# A nanobody against a tapeworm FABP domain

A phenylalanine in a loop, next to a helical stretch rich in leucine and valine, marks this site on a FABP domain-containing protein from the tapeworm order Cyclophyllidea. All structures and binding effects here are computed estimates, not measurements.

Target: MEKFLGIWKVESNEDFHKFLNHFGVPSPLARLVASFGSTTEFSRIDENTYEIAISSVKGKTQAAFKLGEEFNEKCSGDTLLKSKITIDNGVMKHFQYGGNDDITTTRTINGELMTVIYNVGDLTCSRIYKRCTK

Starting nanobody: QVKLEESGGGLVQAGGSLRLSCAASGRDFSEYPIGWFRQTPGKERELVAAIRSDEDRTHYADSVKGRFTISRDNAKSTVYLQMNSLKPEDTAVYYCAALKNNSDDLYWGPGTQVTVSS

Co-folded model of the target and the binder:
Amino acid sequence: MEKFLGIWKVESNEDFHKFLNHFGVPSPLARLVASFGSTTEFSRIDENTYEIAISSVKGKTQAAFKLGEEFNEKCSGDTLLKSKITIDNGVMKHFQYGGNDDITTTRTINGELMTVIYNVGDLTCSRIYKRCTK
Amino acid sequence: QVKLEESGGGLVQAGGSLRLSCAASGRDFSEYPIGWFRQTPGKERELVAAIRSDEDRTHYADSVKGRFTISRDNAKSTVYLQMNSLKPEDTAVYYCAALKNNSDDLYWGPGTQVTVSS
């Protein structure tokens, strides 16, 4: 978890608007949202508890979690998903269940870059995040 | 509610320039991300350029980078699209759009025609 702590901003994306389309966001809105990207922050709350906070033009979300344990994650609107985050061999997997489709997000760090791969159904898309200094 | 109205379209020769304006009314325009879109008949609206007030960020489609510049004047509640080095392929109806607060939808203007002759 230590390598993931900090603030990450989107540097580039491949087809992220298609991920938004999958969840019913109309193409004009999806392209506008994807064009500005997002900020992801991982922080430590206590010895075994972490927080993920995501900020975009559509608003902010945050959730506390422990590795390997299910937690409730608020998505856009009032919907709560069941989520789990694991780290194996430096690869973070973020599972989200209970919506229309299950989502698997993989996060991998190489230097100051974090590659984020989104999988839902047959759709795969990605974003590259860069570590920010606060 | 935000109400948007485009102006500045018209007929121009290839290589020429136009400046589009998107005037906002009704609510404080400075809070909304604004995008310029264009549409040719039979195609979906494509994002051309976007500007976000809270981070002073801009975005451009690859097809217009280096030729178009988006800017905003919060005092006039107006977003501009300066279009230089125009090509016949830039011929379209141009729309401005604002992201609705806490919504999955956009406020749209009625559009302005841009025609680039060869």

Numbering is sequential along each chain, not by an antibody scheme. Every mutation is in the nanobody and is made on the baseline, the best design so far.

## Design 1: R57->Q

Is R57->Q, in CDR2, expected to bind better or worse than the starting nanobody?

Prediction: Better. Arginine hydrogen-bonds to the backbone of target F36 but sits near target K9, another positive charge. Neutral glutamine only grazes target F36 and G37, so relief of repulsion probably outweighs the lost bond. This becomes the baseline.

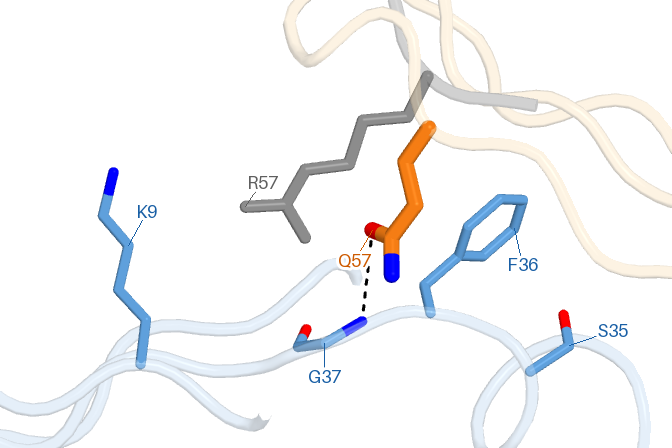
R57->Q near target K9, F36 and G37, with the old side chain gray, the new one orange and target residues blue. Here and below, any dashes link polar atoms that lie close in one sampled model; the discussion ignores those that don't recur across predictions.

## Design 2: L99->N

I'm considering ordering L99->N, in CDR3. How should it compare with the baseline?

Prediction: Worse; binding drops. Leucine rests against target V57, while the asparagine variant cannot be placed reliably. In this setting, the smaller, polar side chain may give up useful hydrophobic contact.

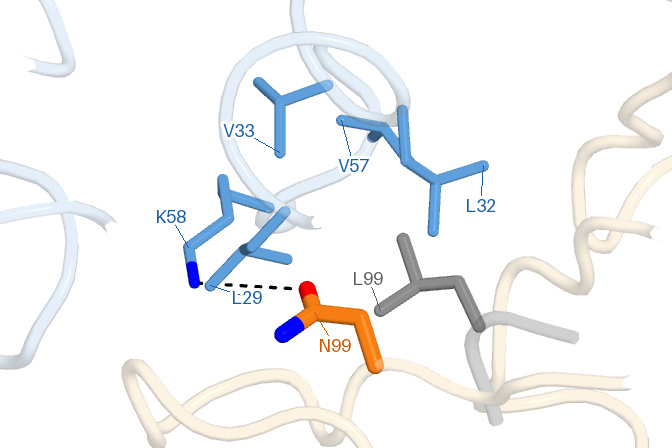
L99->N near target L29, V57 and K58.

## Design 3: I34->M

Claim: I34->M, in CDR1, leaves predicted binding about equal. True or false?

Prediction: True. Both side chains make only marginal contact with target L32 and F36. A backbone hydrogen bond appears between binder S103 and target K58, without evident benefit. The baseline stays.

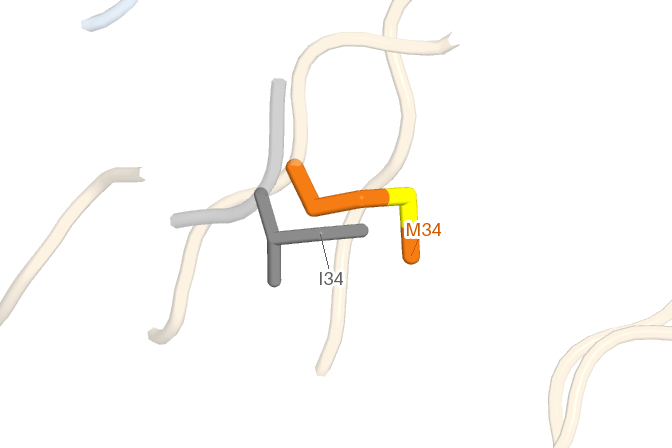
I34->M, with no target residue close enough to be drawn.

## Design 4: L99->F

Would L99->F bind better or worse than the baseline?

Prediction: Neither; about the same. Phenylalanine keeps leucine's contact with target V57 and also reaches L29 and K58. A larger hydrophobic group seems to fit, but brings no net gain, so it is not kept.

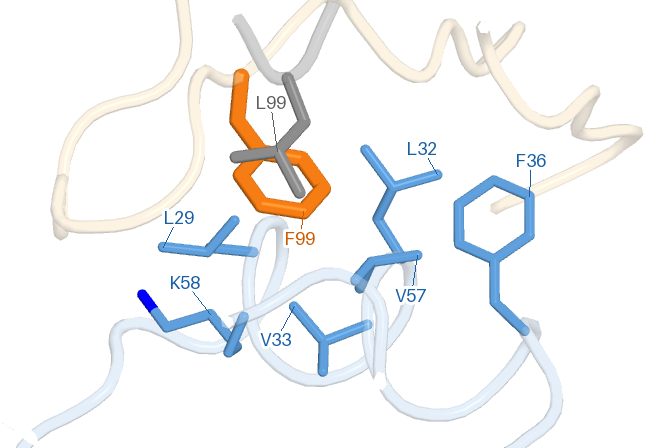
L99->F near target L29, V57 and K58.

## Design 5: H59->L and L106->M

Before I order H59->L in CDR2 with L106->M in CDR3, is binding expected to rise or fall?

Prediction: It falls sharply. In the baseline, H59 lies against target S35, and L106 against target P28 and L29. The variant has no dependable binding position, and the two mutations' effects cannot be separated.

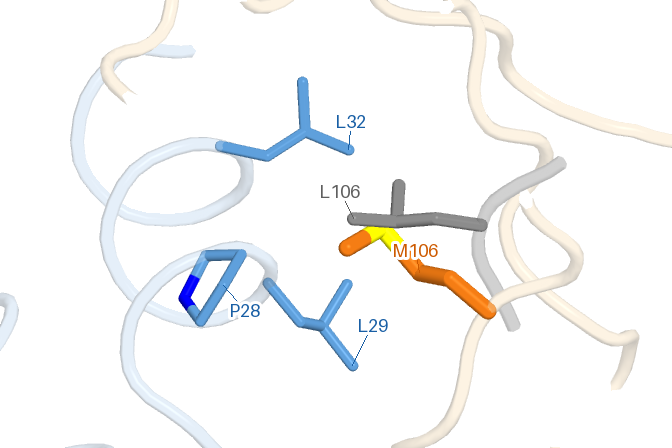
L106->M near target P28, L29 and L32.

## Design 6: R52->V

Claim: R52->V, in CDR2, is modelled to match the baseline. True or false?

Prediction: False; it binds worse. Arginine lies along target F36 and V57, whereas the valine variant's placement is uncertain. A nonpolar side chain branching next to the backbone may suit this spot poorly.

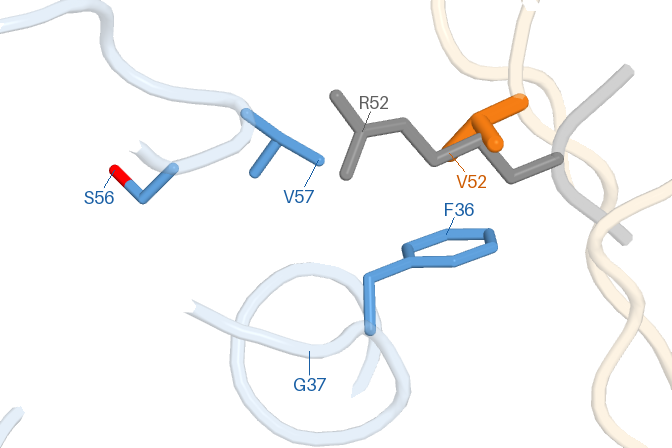
R52->V near target F36 and V57.

## Design 7: L106->V

Does L106->V strengthen or weaken predicted binding?

Prediction: It weakens it greatly. Leucine covers P28 and L29 on the target's helix, and with valine no convincing complex emerges. Valine is also hydrophobic but one carbon shorter, so it may not reach far enough.

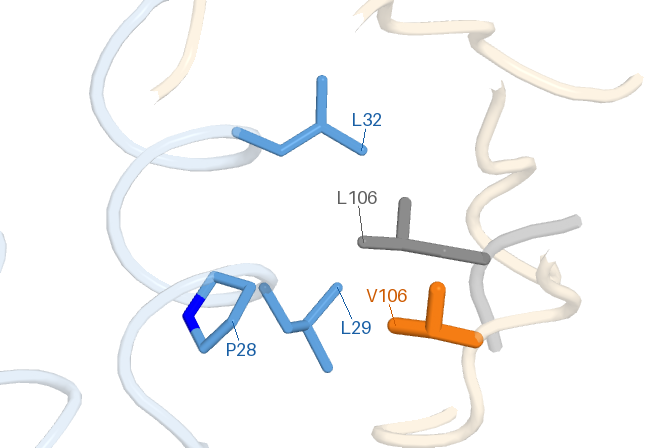
L106->V near target P28, L29 and L32.

## Design 8: L106->F

I'm weighing an order for L106->F. Should it bind better or worse than the baseline?

Prediction: Far worse. Leucine's fit against target P28 and L29 gives way to an uncertain arrangement. A flat, rigid ring is apparently no substitute, suggesting that extra hydrophobic bulk is not enough.

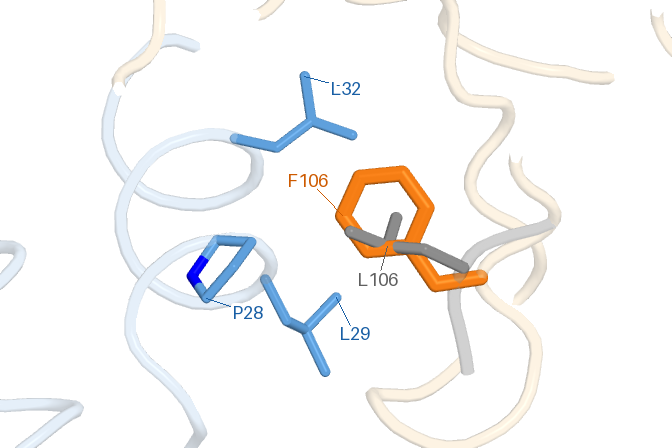
L106->F laid onto the earlier design's pose, near target P28, L29 and L32.

## Design 9: L99->E

Claim: L99->E and the baseline have similar predicted affinity. True or false?

Prediction: False; the variant is much weaker. Leucine contacts target V57, but the glutamate variant has no reliable placement. Although target K58 is nearby, shielding a charge from water among hydrophobic residues is probably too costly.

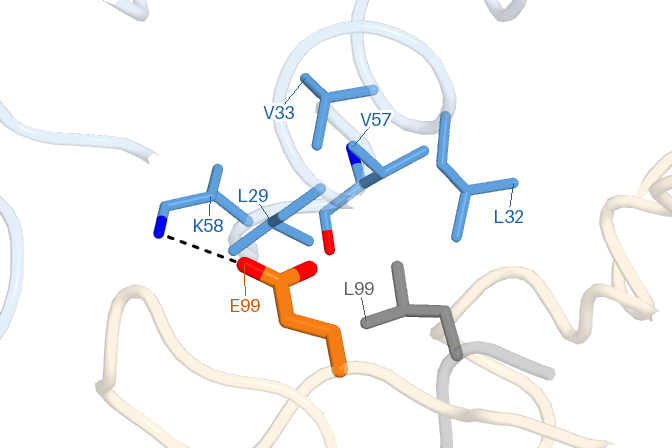
L99->E near target L29, V57 and K58.

## Design 10: A50->V and H59->Q

Would A50->V with H59->Q, both in CDR2, bind better or worse than the baseline?

Prediction: Much worse. Binder A50 touches target F36 and binder H59 touches target S35; the variant's contacts are uncertain. Valine could crowd the phenylalanine, or glutamine could lack histidine's fit, but neither is tested alone.

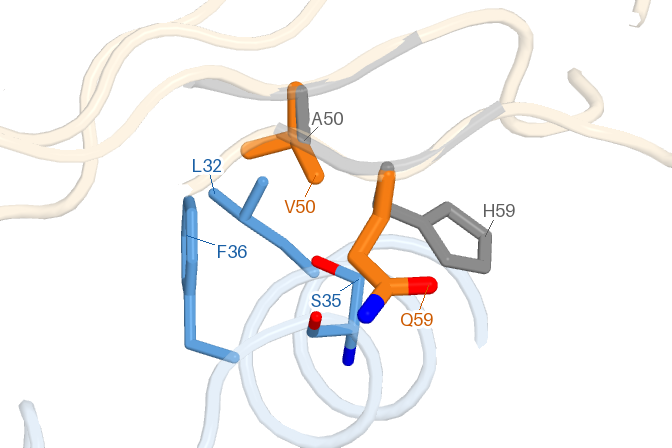
A50->V and H59->Q laid onto the earlier design's pose, near target L32, S35 and F36.

## Design 11: L106->K

Suppose I order L106->K. Should I expect tighter or looser binding?

Prediction: Far looser. Lysine would bring a charge to the nonpolar patch of target P28 and L29 that leucine covers. That mismatch may be why no trustworthy complex forms.

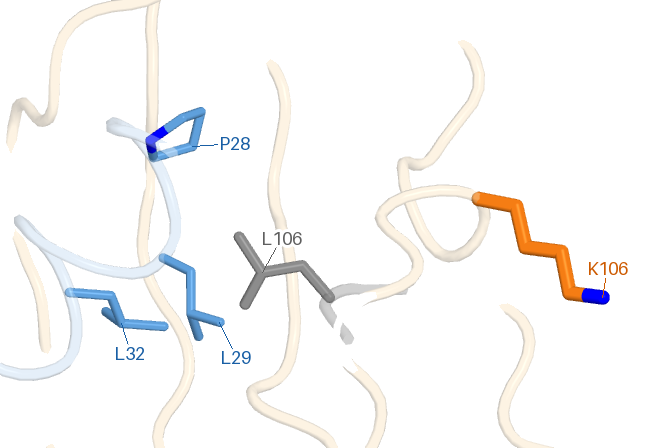
L106->K laid onto the earlier design's pose, near target P28, L29 and L32.

## Design 12: L106->I

Claim: L106->I is computed to bind about as well as the baseline. True or false?

Prediction: False; it binds far worse, and its placement is unresolved. Isoleucine has leucine's size but branches earlier, so shape seems to matter against target P28 and L29.

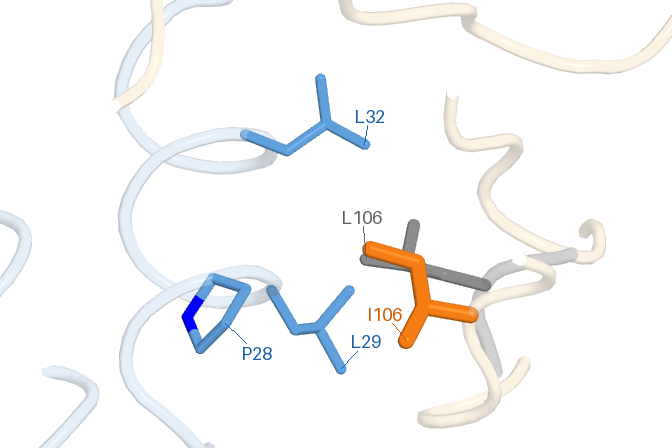
L106->I near target P28, L29 and L32.

## Design 13: L99->R

Is L99->R expected to bind better or worse than the baseline?

Prediction: Much worse. Leucine's contact with target V57 gives way to no dependable arrangement. Arginine may repel target K58, though glutamate's similar result suggests that either charge is unwelcome.

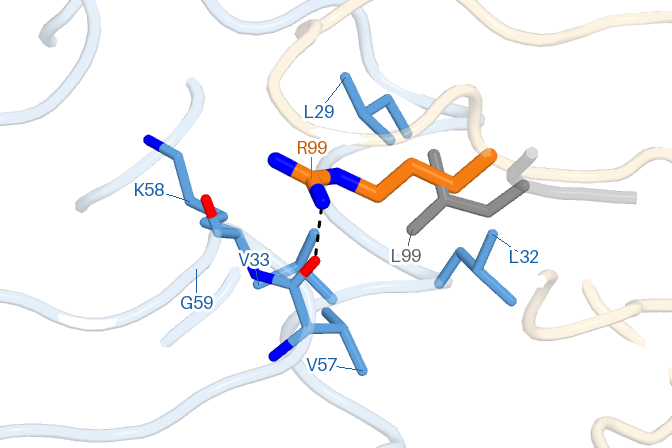
L99->R near target L29, V57 and K58.

## Design 14: P33->I and L99->N

I'm deciding whether to order P33->I, in CDR1, with L99->N. How should the pair compare with the baseline?

Prediction: Better; binding improves. Binder P33 touches target F36 and V57, while I33 touches L32 and F36. Binder position 99 shifts from target V57 to L29. Since L99->N alone is unfavorable, isoleucine appears to make the difference, perhaps by supplying hydrophobic contact that asparagine lacks. P33->I alone is untested. Both mutations enter the baseline.

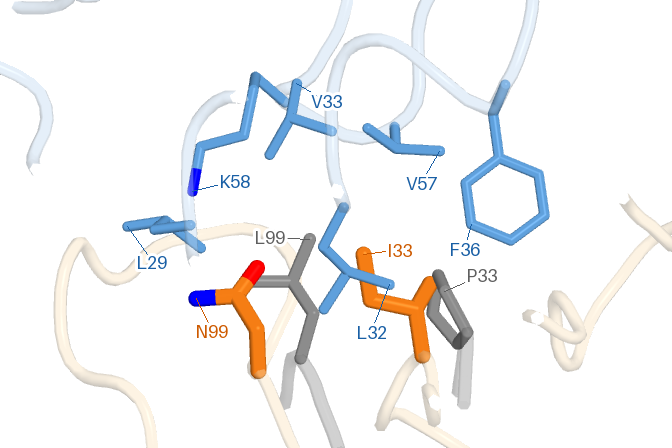
P33->I and L99->N near target L29, L32, F36 and V57.

## Design 15: N101->S

Claim: N101->S, in CDR3, makes little difference to predicted binding. True or false?

Prediction: True. Asparagine only brushes target V57, while serine makes a backbone hydrogen bond with target K58. As in design 3, such a bond brings no clear gain, and the baseline stays.

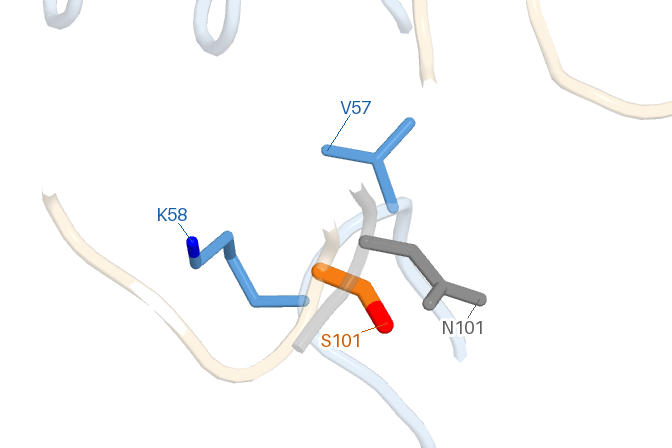
N101->S near target V57 and K58.

## Design 16: Q57->N and L106->F

Would Q57->N with L106->F bind better or worse than the baseline?

Prediction: Far worse. Binder Q57 now rests on target F36, which the shorter asparagine only skims. F106 keeps target P28 and L29 and adds L32. Binder I33 gains target V57, and binder N102 hydrogen-bonds to the backbone of target G59. These added contacts do not explain the drop. Design 8 makes L106->F a suspect, but Q57->N may contribute.

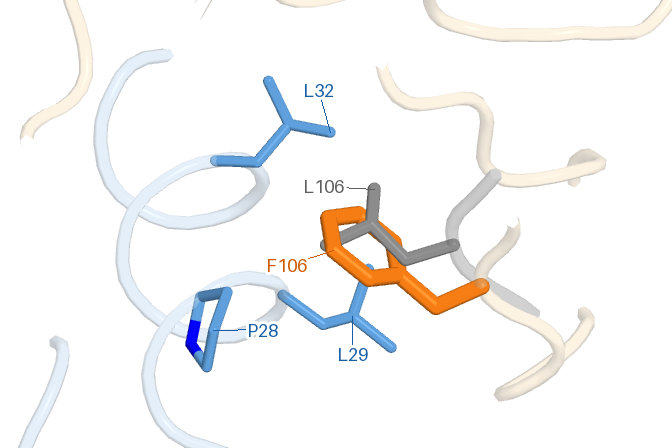
L106->F near target P28, L29 and L32.

## Design 17: L106->I

If I order L106->I on the current baseline, should binding rise or fall?

Prediction: It falls, though less steeply than in design 12. Isoleucine touches target P28 and L29 just as leucine does, so the contacts alone do not explain the loss. A poorer fit remains plausible.

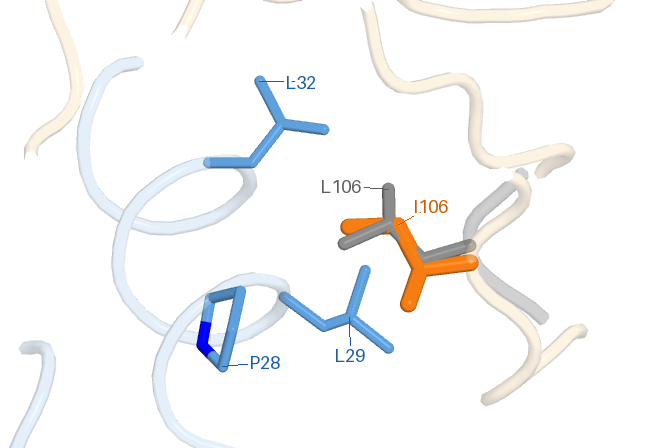
L106->I near target P28, L29 and L32.

## Design 18: R52->N

Claim: R52->N and the baseline are predicted to bind about equally. True or false?

Prediction: False; the variant binds better and is kept. Arginine touches target F36 and V57, asparagine only F36. Binder I33 picks up target V57, binder Q57 hydrogen-bonds to the backbone of target G37, and binder N101 settles against target K58. The salt bridge from binder D104 to K58 is lost. A compact polar residue may let its neighbors fit more closely. Size alone is an unlikely explanation, since valine fares worse, albeit on an earlier baseline.

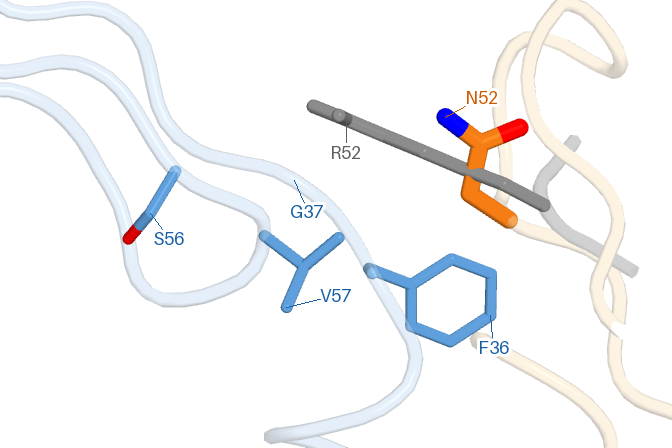
R52->N near target F36, G37 and V57.

## What this target wants

Design 18 is the best overall, carrying P33->I, R52->N, R57->Q and L99->N. It is predicted to bind far better than the start, with moderate confidence in the modelled interface.

Final nanobody: QVKLEESGGGLVQAGGSLRLSCAASGRDFSEYIIGWFRQTPGKERELVAAINSDEDQTHYADSVKGRFTISRDNAKSTVYLQMNSLKPEDTAVYYCAANKNNSDDLYWGPGTQVTVSS

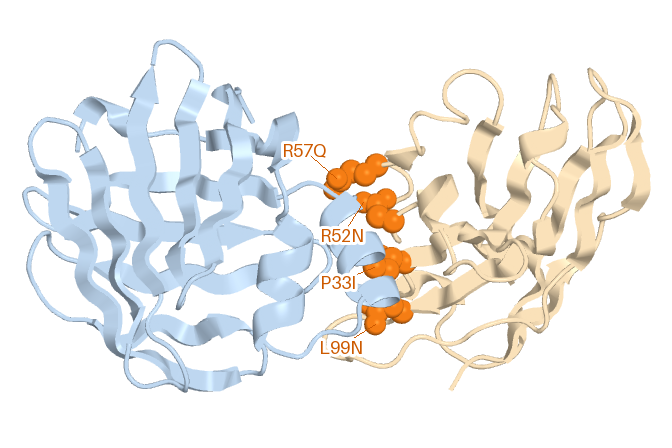
The final complex, with the target pale blue, the binder pale orange and side chains that differ from the start as orange spheres.

The predictions favor covering two neighboring hydrophobic patches. At target P28 and L29, they favor leucine at binder position 106, where shorter, differently branched, aromatic and charged replacements all fare worse. The binder's framework F37 and W108 also meet target P28, and its L47 meets L32, though none is varied.

Around target F36, they favor hydrophobic I33, which also reaches target L32 and V57, alongside neutral, polar N52 and Q57. Binder A50 and H59 are sensible to retain, although they are changed only in double mutants.

Binder position 99 appears to need an uncharged side chain: leucine or phenylalanine with P33, or asparagine when paired with I33. The predictions discourage either charge there, arginine near target K9, and valine at binder position 52. Extra contacts alone do not reliably improve predicted binding.